# Mutating a minibinder against heparan-sulfate 6-O-sulfotransferase

The target is a heparan-sulfate 6-O-sulfotransferase from jawed vertebrates: RNFYYITMLRDPVSRYLSEWRHVQRGATWKASLHMCDGRTPTQDELPTCYIGDDWSGCTLQEFMNCPYNLANNRQVRMLADLSLVGCYNLSIMTENRRNEILLHSAKNNLKDMAFFGLTEFQRKTQYLFERTFHLKFISPFTQFNSTRAASVELNEQTRKRIEELNFLDVQLYDYAKDLFLQRFQYMRQKEHQEEKRKRQEERRLLHEKQATHYKPQTKETMESVTTEDYSSQVERW

The starting design is a 74-residue minibinder: MKKVQFDIFGDEITITLDDNDILTIEAGGKKFRKRKNEVTEEDKKEIIKEIAELFGDEDKDDVWTIQLFLNIFI

In silico complex, binder last:
């Protein structure tokens, strides 16, 4: 399974709508093998939502009405170990039990990944990526046409239905967001501490450099007792 | 060997750098293969463009993700 290395998560509603438009333009899931336990699923295990070669022109309502739609809870399904629930065989346990196991598996696998990002937090994701992989000054990204398919206005009822169809992804994304922000704050704090140590070391080296350039003649004890120079005072703090 | 694999709507994208420094990118039935030190900035732009076209040029978040993950390798 290939999502164990690194991945990107997206708001479930935005991801679902983007997938709908992708499918509406004729994209299919045929390039994916959907391997689980060394085999691909049968047509009975993973039925097709459309007749013919693709689902071009499907309405959002048609997209939402297919119970076999691979867009439903996609992020949980791609992260979870499907073998724990019998892969695509829905008959071996209740739906509630299957959902419980899938969500738990997806959360654990996400937690154990080397890195994941969130598309809704691009600046924080880029920062965390750079810190994780020790990259600096990522080149400017190529600009592309930016009409957002996810910017389609939805009425409240439709949004709620999409959230219901993606109930597991909503819970996964809430978990991921909390974990991601904790990791971001940790890296920010670690970076701040590194900067603080650098400044302290620079001051120490400057003080040593000033001390080695001047060979002070020791006079009577009264002179050496009366004052501390600024550099010594700063280091004690 | 370094390998990143992710999906856009269930369609897998694989980026691999093997032990011979051969970069391989597979997406949507298309394949790019070249020695890492021979990859140009024009190659990088073309890779991003072709992947973005497979999965919709209109979705900046997908393009941004592709660019981010390519930075591990090039």
């Amino acid at each position: 399974r290939n999502f164990y290395y690194i991945t990107m998560l997206r708001d479930p509603v935005s991801r679902y709508l983007s997938e709908w438009r992708h499918v509406q333009r004729g994209a299919t899931w045929k390039a994916s093998l959907h391997m689980c336990d060394g085999r691909t699923p049968t047509q009975d295990e993973l039925p097709t939502c459309y007749i013919g070669d693709d689902w071009s022109g499907c309405t959002l309502q048609e997209f939402m009405n297919c119970p076999y739609n691979l867009a439903n809870n996609r992020q949980v399904r791609m992260l979870a170990d499907l073998s724990l629930v019998g892969c695509y065989n829905l008959s071996i346990m209740t739906e509630n039990r299957r959902n419980e196991i899938l969500l738990h598996s997806a959360k654990n696998n996400l937690k154990d990944m080397a890195f994941f990002g969130l598309t809704e937090f691009q600046r924080k994701t880029q920062y965390l990526f750079e810190r994780t992989f020790h990259l600096k000054f990522i080149s400017p990204f190529t600009q592309f046409n930016s009409t957002r398919a996810a910017s389609v206005e939805l009425n409240e009822q439709t949004r709620k239905r999409i959230e219901e169809l993606n109930f597991l992804d909503v819970q996964l994304y809430d978990y991921a967001k909390d974990l991601f922000l904790q990791r971001f704050q940790y890296m920010r704090q670690k970076e701040h501490q590194e900067e603080k140590r650098k400044r302290q070391e620079e001051r120490r080296l400057l003080h040593e450099k000033q001390a080695t350039h001047y060979k002070p003649q020791t006079k009577e004890t009264m002179e050496s007792v009366t004052t501390e120079d600024y550099s010594s005072q700063v280091e004690r703090w | 060997m370094k390998k990143v694999q992710f999906d856009i709507f269930g369609d897998e994208i694989t980026i691999t750098l093997d032990d011979n420094d051969i970069l391989t990118i597979e997406a949507g039935g298309k394949k790019f293969r070249k020695r890492k030190n021979e990859v140009t900035e024009e190659d990088k732009k073309e890779i991003i463009k072709e992947i973005a076209e497979l999965f919709g040029d209109e979705d900046k978040d997908d393009v941004w993700t592709i660019q981010l993950f390519l930075n591990i390798f090039i």

The site combines a hydrophobic surface (target Ile6, Met8, Phe129, Phe141 and Phe144) with a polar region around Arg10, Ser18, His22 and Arg148. The binder meets it with its first strand, its loops and both helices. All structures and binding outcomes here are computational predictions, not measurements. Each step mutates the working design, the best so far, and is compared with it.

## Step 1: W64V

Binder Trp64, in the second helix, rests against target Met8, Gln122, Thr125 and Phe141. Valine here is disfavored by the calculation. No reliable complex emerges, probably because a small, branched side chain cannot fill the space of the indole ring.

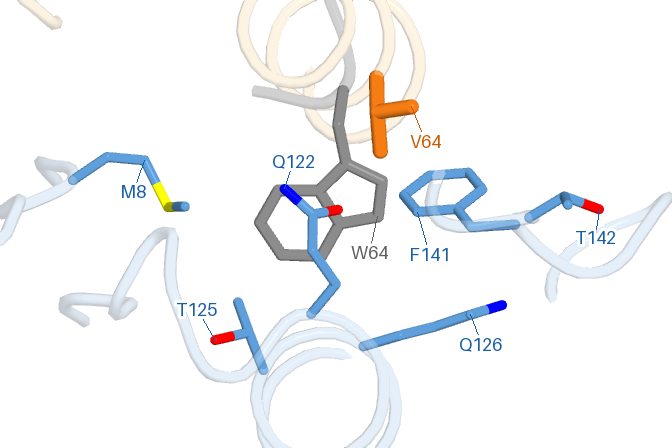
W64V beside target Met8, Gln122, Thr125 and Phe141, with the old side chain gray, the new one orange and target residues blue. The close-ups each come from a single predicted structure, whose polar contacts are dashed; a bond that most other predictions lack is treated as absent in the text.

## Step 2: D7F

Asp7, on the binder's first strand, contacts target Met78. With phenylalanine, predicted binding is essentially unchanged, and the mutation is dropped. The ring meets target Leu33 instead, while binder Phe9 loses its backbone hydrogen bond to target Arg74, so gains and losses may cancel.

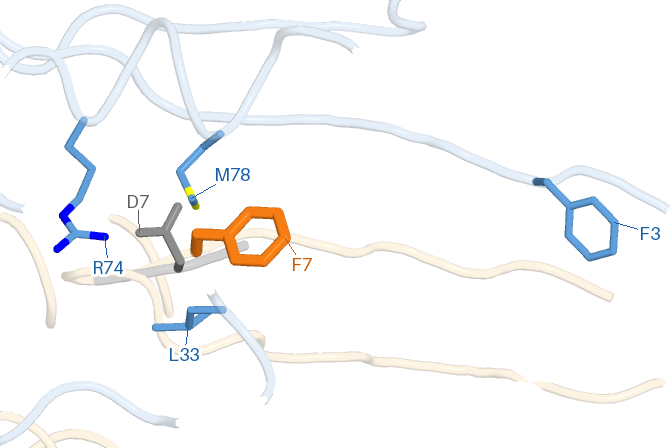
D7F near target Leu33, Arg74 and Met78.

## Step 3: E58L+W64V

Binder Glu58, in a loop, only grazes target Arg25 and Ser146 through Arg148, while Trp64 lies against Met8 and Phe141. The double mutant is a poorer predicted binder, with no dependable placement. W64V alone behaves similarly, so leucine's own effect is unknown.

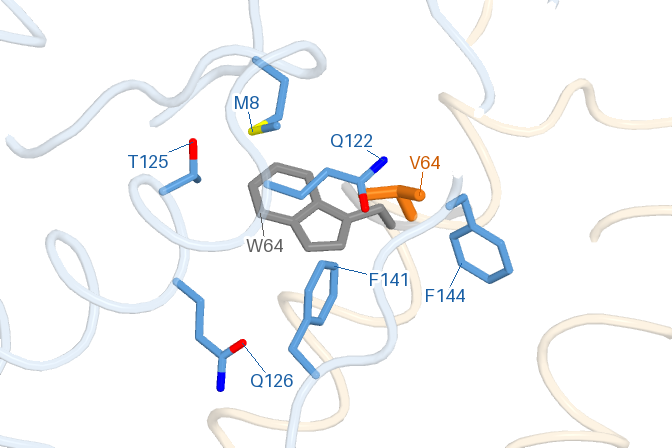
W64V with target Met8, Gln122, Phe141 and Phe144.

## Step 4: D61Y

Binder Asp61, early in the second helix, forms salt bridges with target Arg10 and Arg148 and a hydrogen bond with Gln122. The calculation is indifferent to tyrosine, so aspartate stays. The ring lies against target Arg10 and Thr119, and this packing may offset the lost polar bonds.

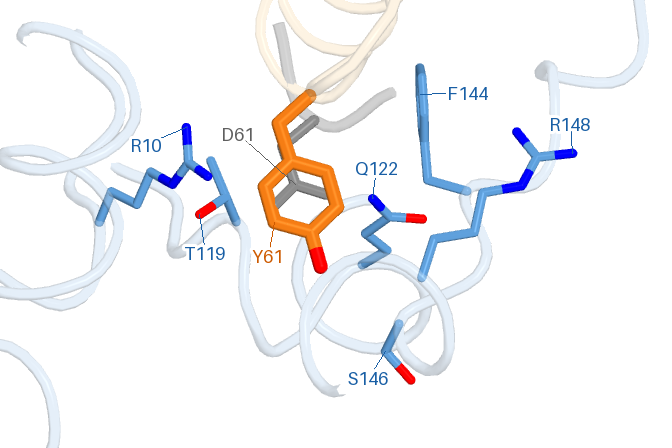
D61Y among target Arg10, Thr119, Gln122 and Arg148.

## Step 5: K3V+E58S

Lys3, on the binder's first strand, brushes target Asn2, and Glu58 skims the region around Arg148. The pair leaves predicted binding about level and is not kept. Val3 contacts target Phe3 and pairs its backbone with Tyr4, while Ser58 remains peripheral. The contacts do not explain why the strand pairing brings no gain.

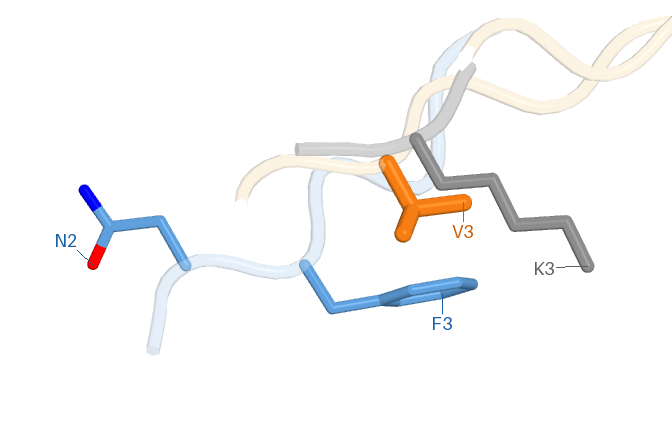
K3V next to target Asn2 and Phe3.

## Step 6: E58T

Threonine replaces binder Glu58, with its faint contacts to target Arg25 and Arg148. The result is an equivalent predicted binder and is set aside. Thr58 hardly reaches Arg148, although neighboring binder Asp57 gains a salt bridge to Arg25. Position 58 seems to contribute little.

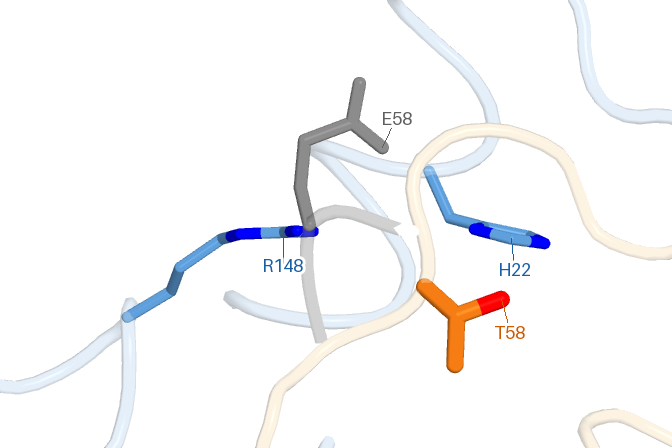
E58T near target His22 and Arg148, with the old binder laid onto the new pose.

## Step 7: V4E+N71L

Binder Val4 sits against target Ile6, and Asn71, late in the second helix, lightly touches Phe129, Leu135 and Phe141. The calculation strongly disfavors this pair and finds no credible complex. A charge against Ile6 is a plausible cause, but neither mutation is tested alone.

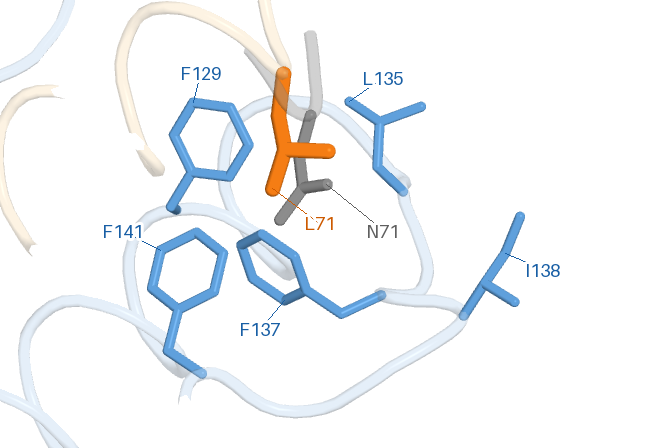
N71L beside target Phe129, Leu135, Phe137 and Phe141.

## Step 8: Q67N+F69Y

In the binder's second helix, Gln67 hydrogen-bonds to the backbone of target Thr142, and Phe69 covers Ile6, Thr7, Met8 and Phe129. Together the mutations give a poorer predicted binder whose placement is uncertain. The shorter amide may miss its partner, or the added hydroxyl may suit its nonpolar surroundings badly.

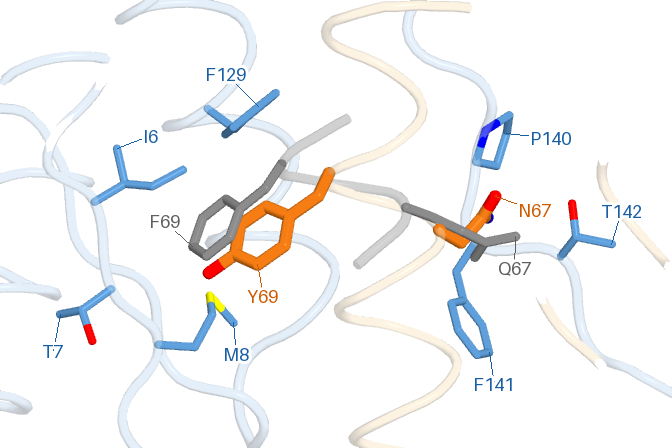
Q67N+F69Y with target Ile6, Met8, Phe129 and Thr142.

## Step 9: Q67A

Alanine removes the amide through which binder Gln67 bonds to target Thr142. The change is disfavored, and no trustworthy pose results. Since alanine suits helices well, the loss more likely reflects the missing side chain's reach and hydrogen bond.

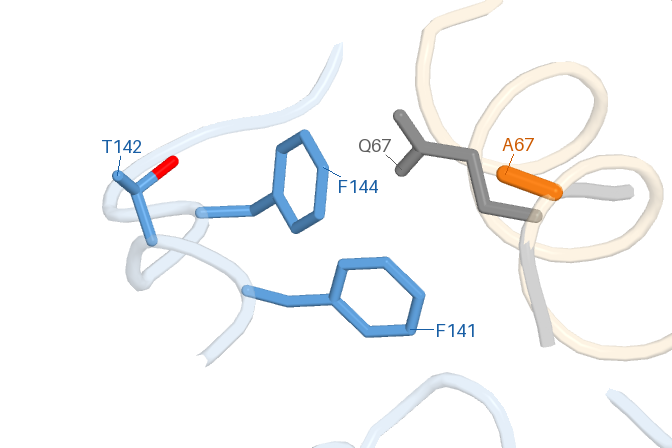
Q67A facing target Phe141, Thr142 and Phe144.

## Step 10: L68F

Binder Leu68, in the second helix, contacts target Phe129. Phenylalanine is strongly favored by the calculation, and this mutant becomes the working design. The ring keeps Phe129 and also reaches target Met8, Phe115, Thr125, Gln126, Phe137 and Phe141. It appears to fill an aromatic pocket that leucine leaves partly empty. Elsewhere, binder Lys44 gains a hydrogen bond to target Ser139.

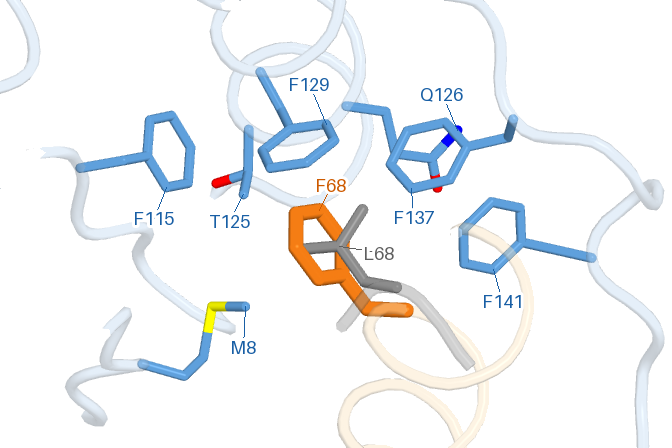
L68F surrounded by target Met8, Phe115, Phe129, Phe137 and Phe141.

## Step 11: W64F

Binder Trp64 now lies against target Met8, Thr119, Gln122, Thr125 and Phe141 and hydrogen-bonds to Gln126. Phenylalanine makes a poorer predicted binder. It retains the same neighbors but cannot form that hydrogen bond, and binder Lys3 loses the backbone pairing it has in the working design with target Asn2 and Tyr4. Together with the valine result, this suggests that the full indole matters.

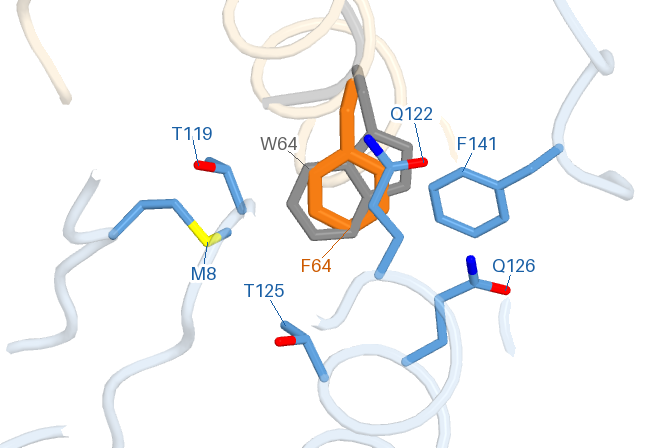
W64F against target Met8, Thr125, Gln126 and Phe141.

## Step 12: D57E

Binder Asp57, in a loop, is at the edge of contact with target Ser18 and Arg25. Glutamate is neither favored nor disfavored, and aspartate is retained. The longer side chain meets Arg25 and forms a salt bridge with Arg148, which may be too exposed to water to add much.

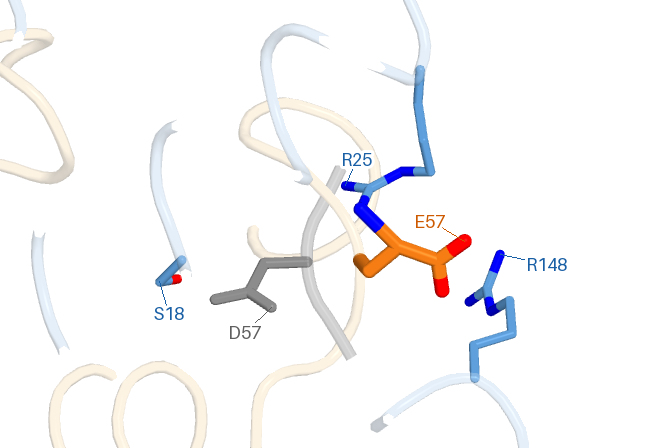
D57E near target Ser18, Arg25 and Arg148.

## Step 13: D7L+F69Q

Binder Asp7 now only brushes target Thr7 and Met78, while Phe69 rests on Ile6 and Met8. The double mutant is a much poorer predicted binder, without a reliable pose. Position 7 earlier tolerated a hydrophobic residue, so suspicion falls on the polar glutamine, though its effect is not isolated.

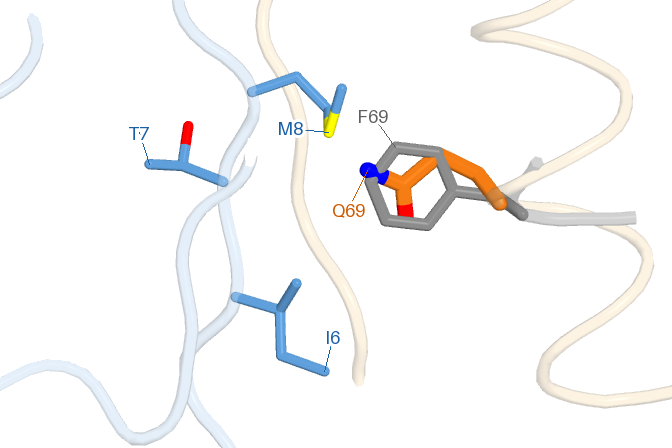
F69Q beside target Ile6, Thr7 and Met8.

## Step 14: F55L+D61N

Phe55, in the binder's first helix, makes a backbone hydrogen bond to target His22. Binder Asp61 pairs with Arg10 and Gln122 but lies near the like charge of Glu120. The calculation disfavors the combination. Leu55 hardly reaches His22, Asn61 keeps Gln122 without the salt bridge, and the Lys3 strand pairing disappears. Because tyrosine was tolerated at 61, lost charge alone is a doubtful explanation.

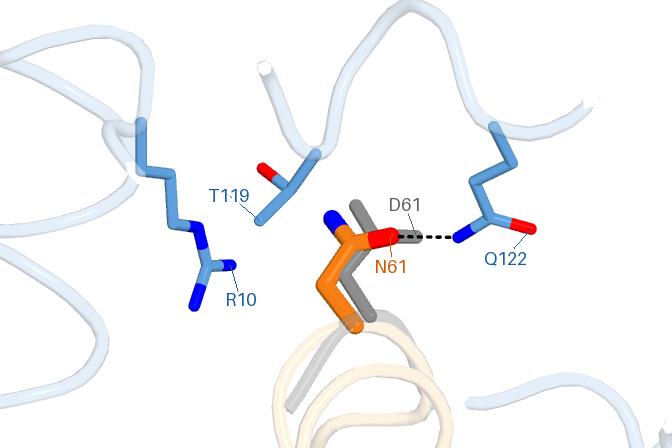
D61N with target Arg10, Thr119 and Gln122.

## Step 15: F9M+F68M

Binder Phe9, in a loop, contacts target Ser18, Glu19 and His22, with a backbone hydrogen bond to Arg74, while Phe68 occupies the aromatic pocket. Two methionines make a far poorer predicted binder. Met9 loses Ser18 and Arg74, and Met68 retains only Thr125, Gln126 and Phe137. Thinner filling of the pocket probably contributes, although the two effects cannot be separated.

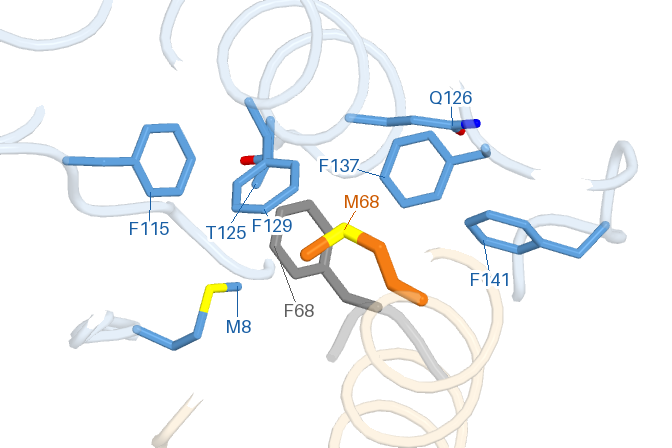
F68M amid target Met8, Phe115, Phe129, Phe137 and Phe141.

## Step 16: K2M+V63M

Lys2, on the binder's first strand, grazes target Asn2, and Val63, in the second helix, contacts Phe144. This pair is favored by the calculation and is carried forward. Met2 lies against target Tyr4, Met63 maintains the Phe144 contact, and binder Gln67 settles against Thr142. Flexible nonpolar chains may fit these aromatic surfaces well, but neither mutation can be credited alone.

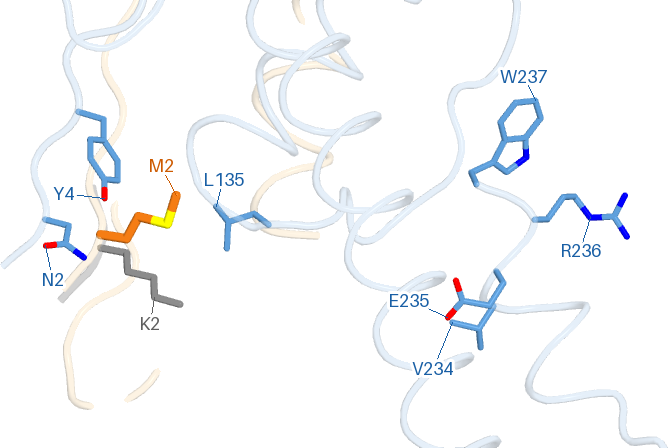
K2M near target Asn2, Tyr4 and Leu135.

## The design with K2M+V63M+L68F

The best design overall is a far better predicted binder than the start, and its interface is modelled with confidence: MMKVQFDIFGDEITITLDDNDILTIEAGGKKFRKRKNEVTEEDKKEIIKEIAELFGDEDKDDMWTIQFFLNIFI

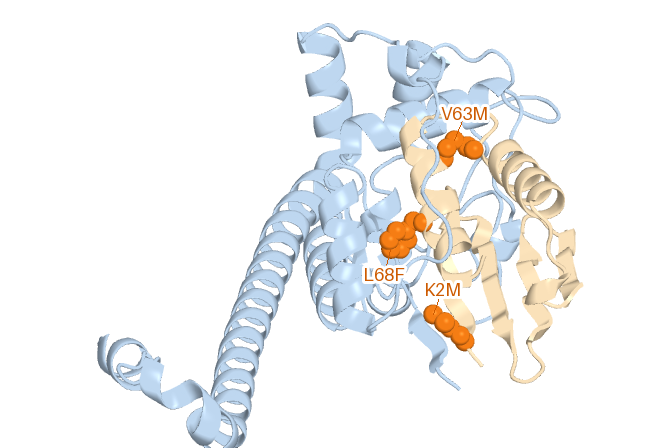
The whole final complex, with the target pale blue, the binder pale orange and the side chains that differ from the start as orange spheres.

## What the target asks of a binder

The predictions favor an interface centered on the binder's second helix. The clearest preferences are phenylalanine at 68, in the pocket lined by target Met8, Phe115, Phe129, Phe137 and Phe141, tryptophan at 64 beside Thr125 and Gln126, and glutamine at 67, reaching the Thr142 backbone. Methionines at 2 and 63, against target Tyr4 and Phe144, are favored as a pair.

On weaker evidence, from combined mutations, the predictions also favor keeping binder Val4 and Phe69 against target Ile6, Phe9 and Phe55 near His22, and Asn71 beside the Phe137 to Phe141 loop. Binder Asp59, Asp61 and Asp62 complement target Arg10, although position 61 also accepts tyrosine. Positions 7, 57 and 58 tolerate some substitutions without predicted gain.

The changes to avoid are smaller side chains at 64 and 67, probably a nonaromatic residue at 68, and probably added polarity against the hydrophobic surface of Ile6 and Met8.